Interviewer: The starting design is a nanobody against NirD, the small subunit of nitrite reductase from Glutamicibacter.

Target: MSTQIEEDTSEATLSLEPLCRSAELERGWGEALWLETTQLALFRTEEDAFFATSHHCPTSGAKVMARGILGDTVVDGDSVATVACPLHKEVYRLDTGECLNADSLPLPVQRLMEIEGQLWMEQIK

Starting nanobody: QVQLQESGGGLVQAGGSLRLSCAASGSIPVNSIWTWYRQAPGKQREWVATMYSDGSTKYASSVEGRFTLSRDNAKNTVYLQMNSLKPEDTAVYYCNLENVLGDYWGQGTQVTVSS

Predicted structure:
């Protein structure tokens, strides 16, 4: 009976899927993680925010995003964490997956939760 | 396994409206991205609109101001409200759901706009 959380609005039921320990990620860097048949790129920012992305670059399809360059930028007055594709310089928001410097396909992203050193992916059931 | 089901297509006169739906089955990550594409006969598939995980939206210039995306998280469904339809909007419309676990496509729904 882990981690199923009902929201105040009586919307869809949330569940948490475990990924890895936060200590396995170095600040400022990404790591590739296999999950069944899919590769994820996991990132830990200098501010200890955690994100997953697809490991595939949306433009080329190459499995390179774990080597992406973390950064931040200002969008509508707010600081937003970003990752740049190491091959083609597309810069993606880590909160939405939107590409900021081209009309490009978005990068799939997922903000991760850290609870007591464990990283979780939130899903809707 | 996530499956997408589009609905709401059909035949409509120019100036009319249609509302397309795309419903996802199964569990999906909360930060999934929803995109509509369309493809007219003999043409390349064209991006129409994207809804990002924060609810923000972007539209192709050819549809901006006429089409509106919305979603109902309780039903894992996105909608494309298409107003002021033109014969040039005639196409098969495809729903795409993309998240860190996969890339999913619906079967497409035909929209035909007659003059």
């Amino acid at each position: 009976m882990s981690t199923q959380i009902e929201e105040d609005t009586s919307e869809a039921t949330l569940s948490l899927e475990p990924l890895c320990r936060s200590a396995e990620l170095e600040r400022g860097w990404g790591e590739a993680l296999w999950l069944e048949t899919t590769q994820l790129a996991l990132f830990r920012t200098e501010e200890d925010a955690f994100f997953a992305t697809s490991h595939h670059c949306p433009t080329s399809g190459a499995k390179v995003m774990a080597r992406g360059i973390l950064g931040d930028t200002v969008v509508d007055g707010d600081s937003v964490a970003t990752v740049a594709c190491p091959l083609h310089k597309e810069v993606y928001r880590l909160d939405t997956g939107e590409c900021l410097n081209a009309d490009s396909l978005p990068l799939p992203v997922q903000r991760l939760m850290e609870i007591e050193g464990q990283l979780w992916m939130e899903q809707i059931k | 396994q996530v499956q997408l089901q589009e609905s709401g297509g059909g035949l409509v006169q120019a100036g009319g409206s249609l509302r397309l739906s795309c419903a996802a089955s199964g569990s999906i990550p909360v930060n999934s991205i929803w995109t509509w594409y369309r493809q007219a006969p003999g043409k390349q598939r064209e991006w129409v609109a994207t809804m990002y995980s924060d609810g923000s939206t972007k539209y192709a210039s050819s549809v901006e101001g006429r089409f509106t995306l919305s979603r109902d998280n309780a039903k894992n469904t996105v909608y494309l409200q298409m107003n002021s339809l033109k014969p040039e909007d005639t196409a098969v419309y495809y729903c795409n759901l993309e998240n860190v676990l996969g890339d999913y496509w619906g079967q497409g729904t035909q929209v035909t706009v007659s003059s």

With residues numbered sequentially along each chain, how does it sit?

Designer: All structures and binding outcomes here are computed, not measured. The binder's CDR1 pairs backbone to backbone with target Glu122 and Ile124. CDR2 lies against the target loop from Asp95 to Glu98. In CDR3, Val100 nestles among target Leu40, Ala52, Thr53 and Pro108 to Gln110, while Leu101 rests on target Met121.

Interviewer: What does replacing binder Asn99 with Asp do?

Designer: Predicted binding improves, and this becomes the working design. Either residue only grazes target Pro108, so the local contact doesn't explain it. Elsewhere, binder Tyr37 meets target Leu105 and binder Lys58 hydrogen-bonds to the backbone of target Cys99, while CDR1 loses its backbone pairing.

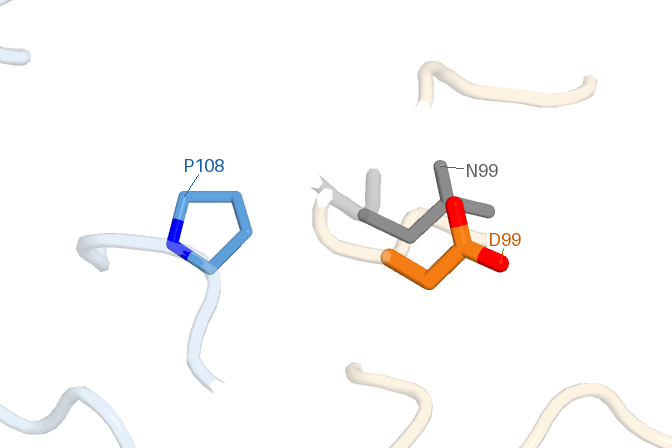
Binder Asn99 to Asp near target Pro108, with the old side chain gray, the new one orange and target residues blue. Throughout, dashed lines are the polar contacts of just the one model drawn; some don't hold up in repeat predictions, and the text doesn't count them.

Interviewer: And binder Ser56 to Thr?

Designer: Predicted binding is essentially unchanged, so Ser stays. Ser makes no steady contact, and the larger Thr only brushes target Glu98.

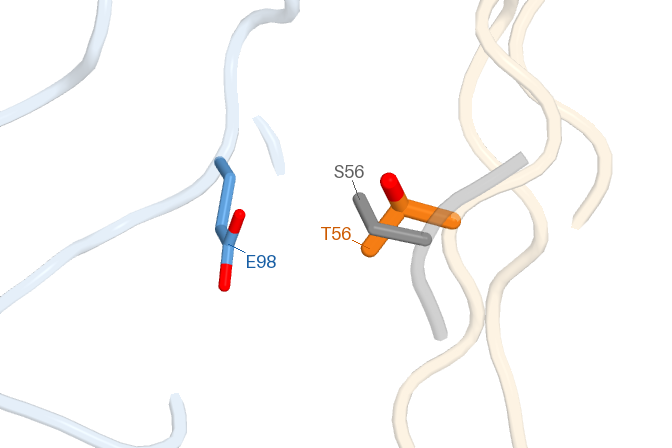
Binder Ser56 to Thr, with target Glu98.

Interviewer: What about Lys58 to Pro with Tyr59 to Gly, in CDR2?

Designer: Predicted affinity is about the same, and neither is kept. Pro loses the hydrogen bonds from Lys to the backbone of target Cys99 and Ala102. Tyr had no steady contact, and Gly just skims target Met1. The pose shifts and binder Ile28 pairs with target Ile124 again, which may compensate.

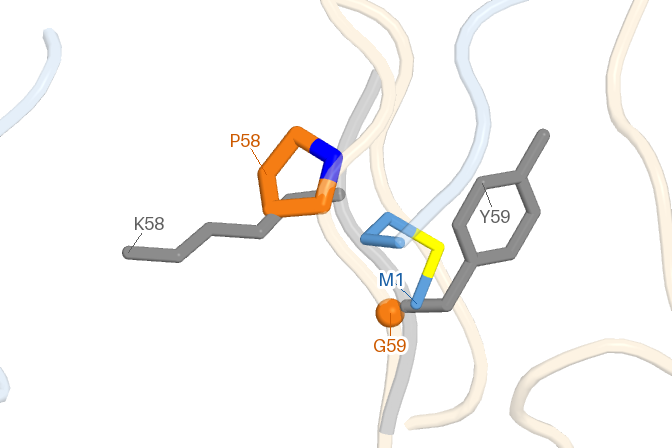
Binder Lys58 to Pro and Tyr59 to Gly, with target Met1 and the old binder laid onto the new pose.

Interviewer: And binder Lys58 to Ile alone?

Designer: It underperforms badly in silico and is dropped. No reliable binding arrangement emerges. Ile cannot make the lysine's hydrogen bonds, but neither can Pro, so that loss is at most a partial explanation.

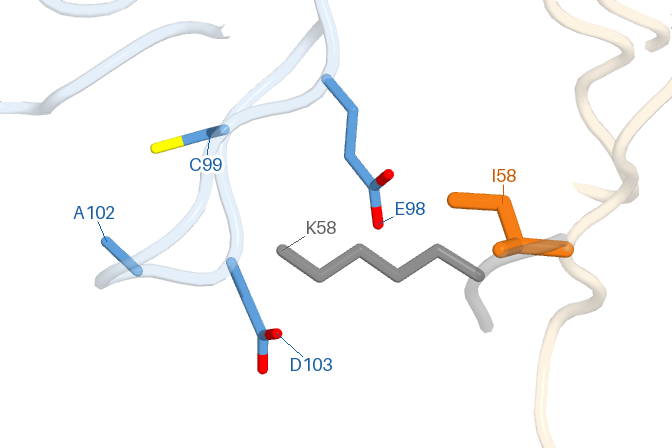
Binder Lys58 to Ile, with target Glu98, Cys99, Ala102 and Asp103.

Interviewer: Suppose binder Tyr52 goes to Ala and Lys58 to Met?

Designer: Predicted affinity is lower, so the working design stands. The Tyr ring covers target Thr96, Gly97 and Glu98, where Ala makes no lasting contact. Met trades the lysine's hydrogen bonds for contact with target Pro106, and the pose shifts. Either replacement could be responsible.

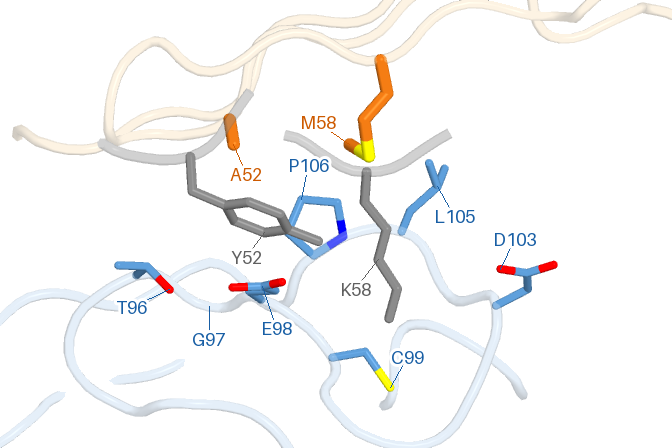
Binder Tyr52 to Ala and Lys58 to Met, with target Thr96 to Cys99 and Pro106.

Interviewer: How about binder Tyr52 to Phe with Ser53 to Thr?

Designer: That pair outperforms the working design in silico, and both carry forward. Phe covers the same loop as Tyr and also reaches target Pro106, as does binder Thr50 now. Where Ser only grazed target Asp95, Thr hydrogen-bonds to its backbone and leans on target Thr96. A hydroxyl paired with a methyl seems to suit this spot, though the credit can't be divided.

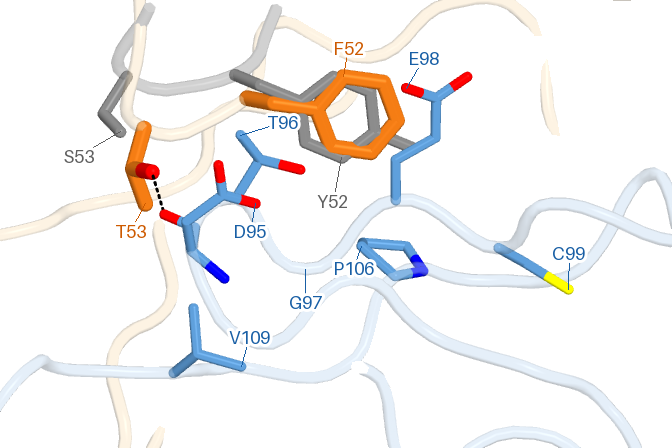
Binder Tyr52 to Phe and Ser53 to Thr, with target Asp95 to Glu98 and Pro106.

Interviewer: What happens with binder Asp54 to Thr?

Designer: Predicted binding is sharply reduced, so Asp stays. Asp rests against target Thr96, whereas with Thr the complex has no dependable pose. Losing the charge or adding a branch near the backbone might disturb CDR2.

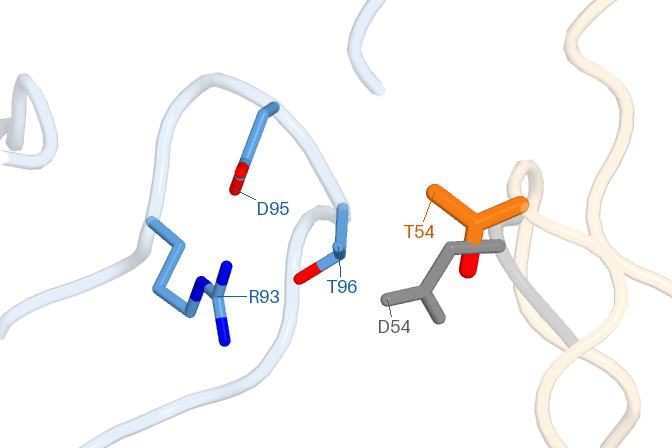
Binder Asp54 to Thr, with target Arg93, Asp95 and Thr96.

Interviewer: And binder Asp54 to Asn?

Designer: Predicted affinity falls, and Asn is discarded. It still touches target Thr96, but binder Trp47, Thr50 and Lys58 lose contacts with target Asp103, Pro106 and Cys99, respectively. Since Asn is nearly the shape of Asp, both replacements suggest that the carboxylate matters.

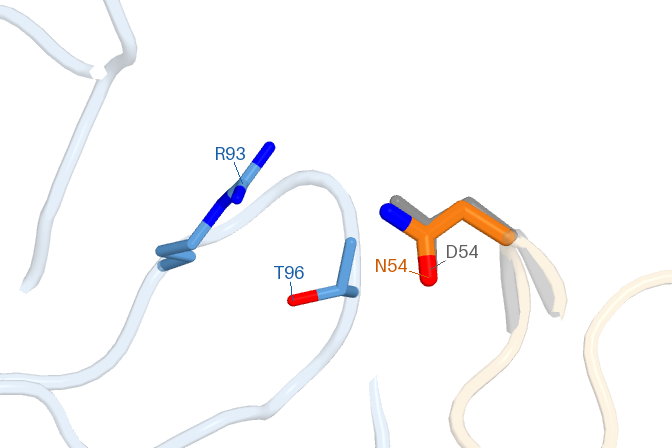
Binder Asp54 to Asn, with target Arg93 and Thr96.

Interviewer: What of binder Thr50 to Ser with Lys58 to Val?

Designer: The design underperforms in silico and is set aside. Ser keeps the contact with target Pro106. Val lies against target Glu98, giving up the lysine's backbone hydrogen bonds and its salt bridge with target Asp103. Binder Ser61 now bonds to that aspartate, but binder Thr53 loses its bond to target Asp95. The losses apparently outweigh the gains.

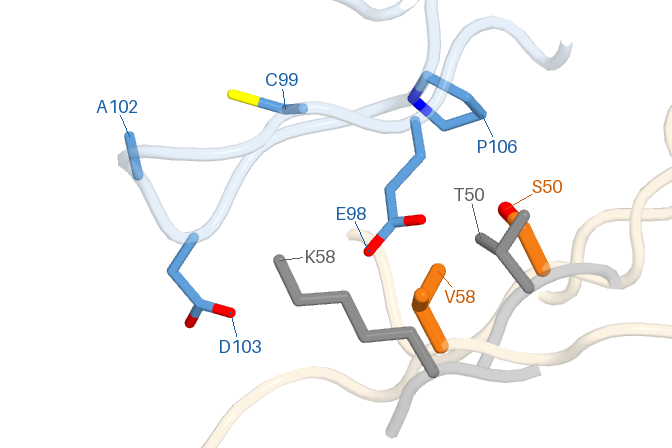
Binder Thr50 to Ser and Lys58 to Val, with target Glu98, Cys99, Ala102, Asp103 and Pro106.

Interviewer: And binder Asn31 to Leu with Thr53 to Ile?

Designer: Predicted binding is reduced, and neither is adopted. Leu sits against target Gln110 as Asn does. Ile keeps touching target Thr96 and reaches Val109, but has no hydroxyl for the backbone of target Asp95. Extra nonpolar contact may be a poor exchange for that bond.

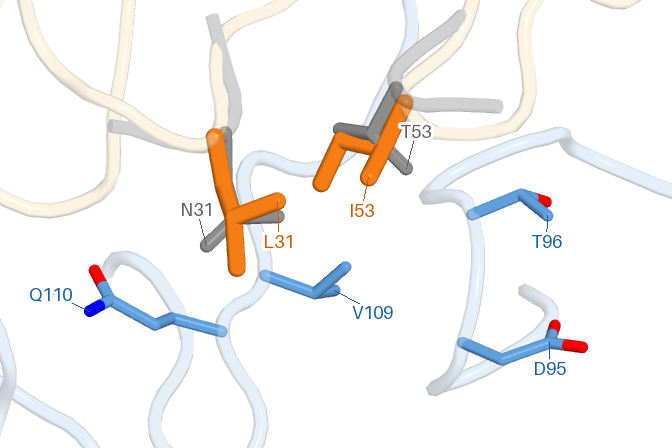
Binder Asn31 to Leu and Thr53 to Ile, with target Asp95, Thr96, Val109 and Gln110.

Interviewer: What if binder Asn31 goes to Ile and Thr53 to Ser?

Designer: Predicted affinity is much lower, so the working design holds. Ile still meets target Gln110, while Ser loses both the bond to target Asp95 and the contact with Thr96. Ser was present in earlier working designs, so a branched, nonpolar residue at binder position 31 may add to the cost.

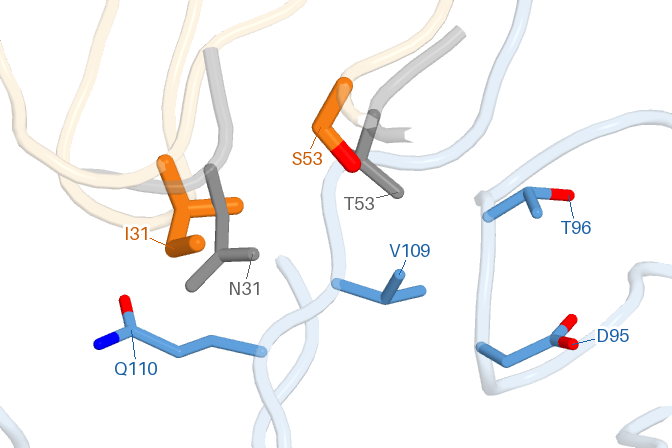
Binder Asn31 to Ile and Thr53 to Ser, with target Asp95, Thr96, Val109 and Gln110.

Interviewer: How does Leu101 to Tyr fare, in CDR3?

Designer: It underperforms in silico, and Leu stays. Tyr keeps the contact with target Met121, adds Leu35, Thr38 and Gln123, and hydrogen-bonds to target Glu17, Thr38 and Gln123. Yet binder Lys58 loses its bond to target Cys99. The richer local contacts don't explain the outcome, though the bulky ring may unsettle the fit elsewhere.

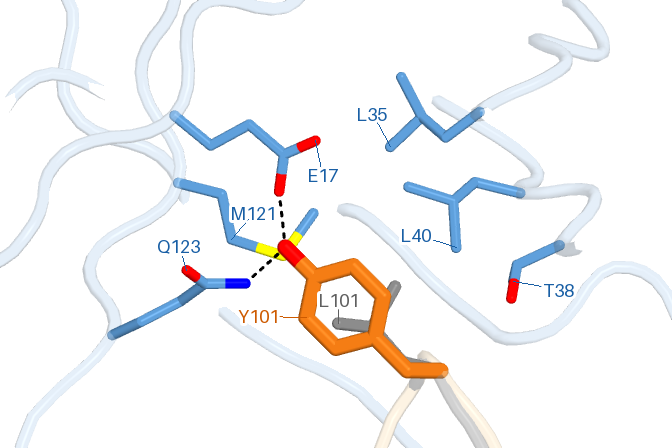
Binder Leu101 to Tyr, with target Glu17, Leu35, Thr38, Met121 and Gln123.

Interviewer: And the binder's Glu98 to Trp?

Designer: Predicted binding is greatly reduced, so Glu remains. Glu touches target Pro108, and Trp spreads further onto target Pro58, Leu105 and Pro106. CDR1 regains its pairing, while binder Tyr37, Trp47 and Thr50 lose their contacts. The large ring may crowd them out.

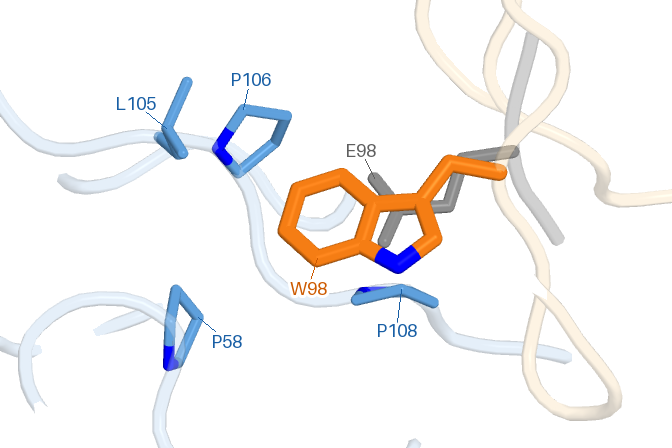
Binder Glu98 to Trp, with target Pro58, Leu105, Pro106 and Pro108.

Interviewer: What about binder Thr35 to Tyr with Val100 to Ser?

Designer: Predicted affinity drops steeply, and both are dropped. No credible pose is found. Thr only grazes target Pro106, but Val fits among target Leu40, Thr53, Pro108, Val109 and Met121. A small polar Ser probably suits that largely nonpolar pocket poorly, although the added bulk of Tyr could also be responsible.

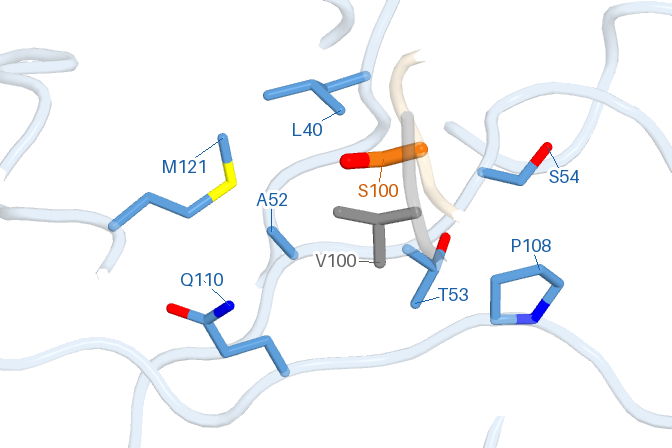
Binder Val100 to Ser, with target Leu40, Ala52, Thr53, Pro108 and Met121.

Interviewer: And binder Phe52 to Tyr with Leu101 to Gly?

Designer: The pair underperforms in silico and isn't retained. Tyr touches the same target residues as Phe. Gly gives up the contact with target Met121 and only skims Thr38, making the missing Leu side chain the likelier cause.

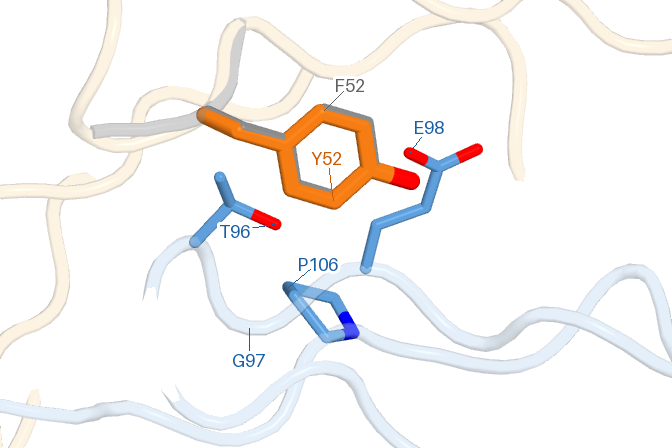
Binder Phe52 to Tyr, with target Thr96, Gly97, Glu98 and Pro106.

Interviewer: What does Ile28 to Met do, in CDR1?

Designer: Predicted affinity is higher, and Met joins the working design. Ile only brushes target Ile124, whereas Met pairs with it backbone to backbone. Binder Ser27 also bonds to that backbone, Pro29 meets target Met121, and Val30 pairs with target Glu122. Binder Tyr37, Trp47 and Thr50 lose their contacts. Ile makes this pairing in some designs too, so the unbranched Met may simply make it easier.

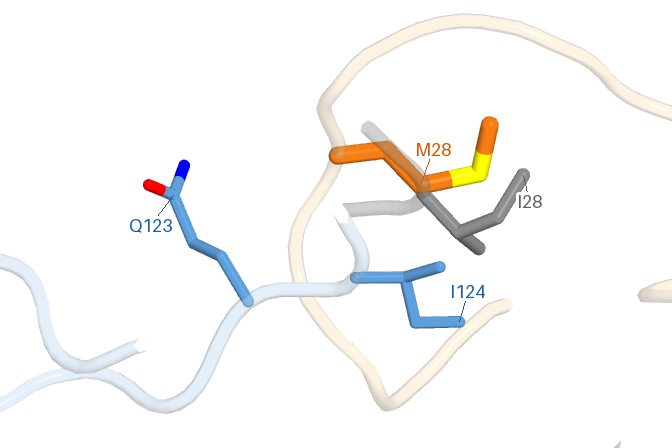
Binder Ile28 to Met, with target Gln123 and Ile124 and the old binder laid onto the new pose.

Interviewer: And binder Asn31 to Asp with Asp103 to Asn?

Designer: Predicted binding improves, and both are kept. Like Asn before it, binder Asp31 lies against target Gln110 and hydrogen-bonds to it through its own backbone. Binder position 103 has no steady contact either way. Moving the negative charge may help, but the contacts don't show why.

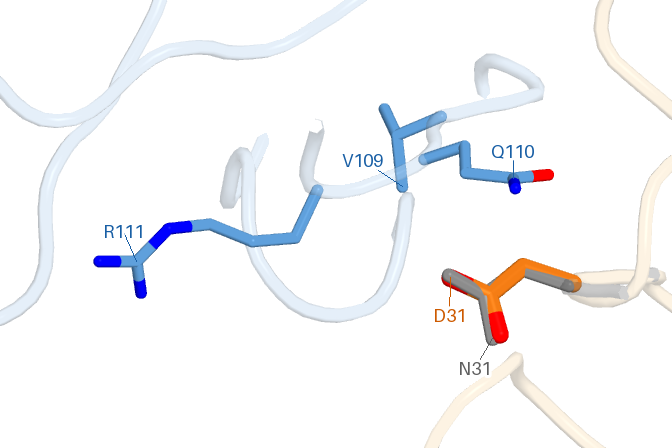
Binder Asn31 to Asp, with target Val109, Gln110 and Arg111.

Interviewer: Which design is best overall?

Designer: That one, combining Ile28 to Met, Asn31 to Asp, Tyr52 to Phe, Ser53 to Thr, Asn99 to Asp and Asp103 to Asn. It far outperforms the start in silico, with a confidently modelled interface.

Final nanobody: QVQLQESGGGLVQAGGSLRLSCAASGSMPVDSIWTWYRQAPGKQREWVATMFTDGSTKYASSVEGRFTLSRDNAKNTVYLQMNSLKPEDTAVYYCNLEDVLGNYWGQGTQVTVSS

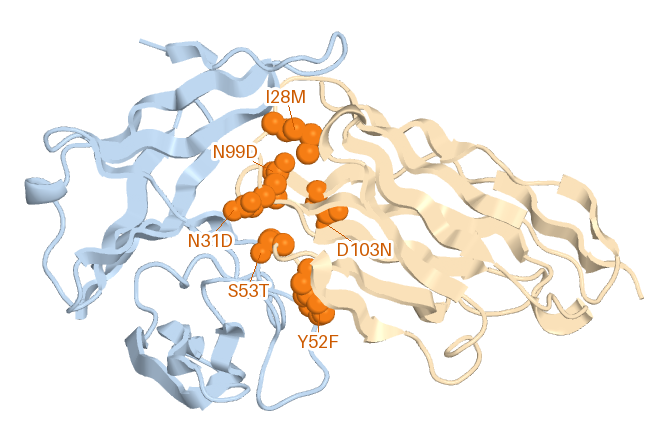
The whole final complex, with the target pale blue, the binder pale orange and side chains that differ from the start as orange spheres.

Interviewer: So what does this target want from a binder?

Designer: The predictions favor a CDR1 whose backbone pairs with target Glu122 and Ile124, with Met at binder position 28 and a small polar residue at 31 beside target Gln110. Against the target loop from Asp95 to Glu98, they favor an aromatic ring at binder position 52, Thr at 53 for both hydrogen bonding and close contact, and Asp at 54. In CDR3, they favor Asp99, with the moderately sized, nonpolar Val100 and Leu101 covering the target patch around Leu40, Pro108 and Met121.

Designs with Ile, Val or Met at binder position 58, a neutral residue at 54, or Ser at 100 are predicted to fare worse, though some of that evidence comes from paired replacements. The predictions also disfavor Trp at binder position 98 and Tyr at 101, where touching more of the target comes with lower predicted affinity.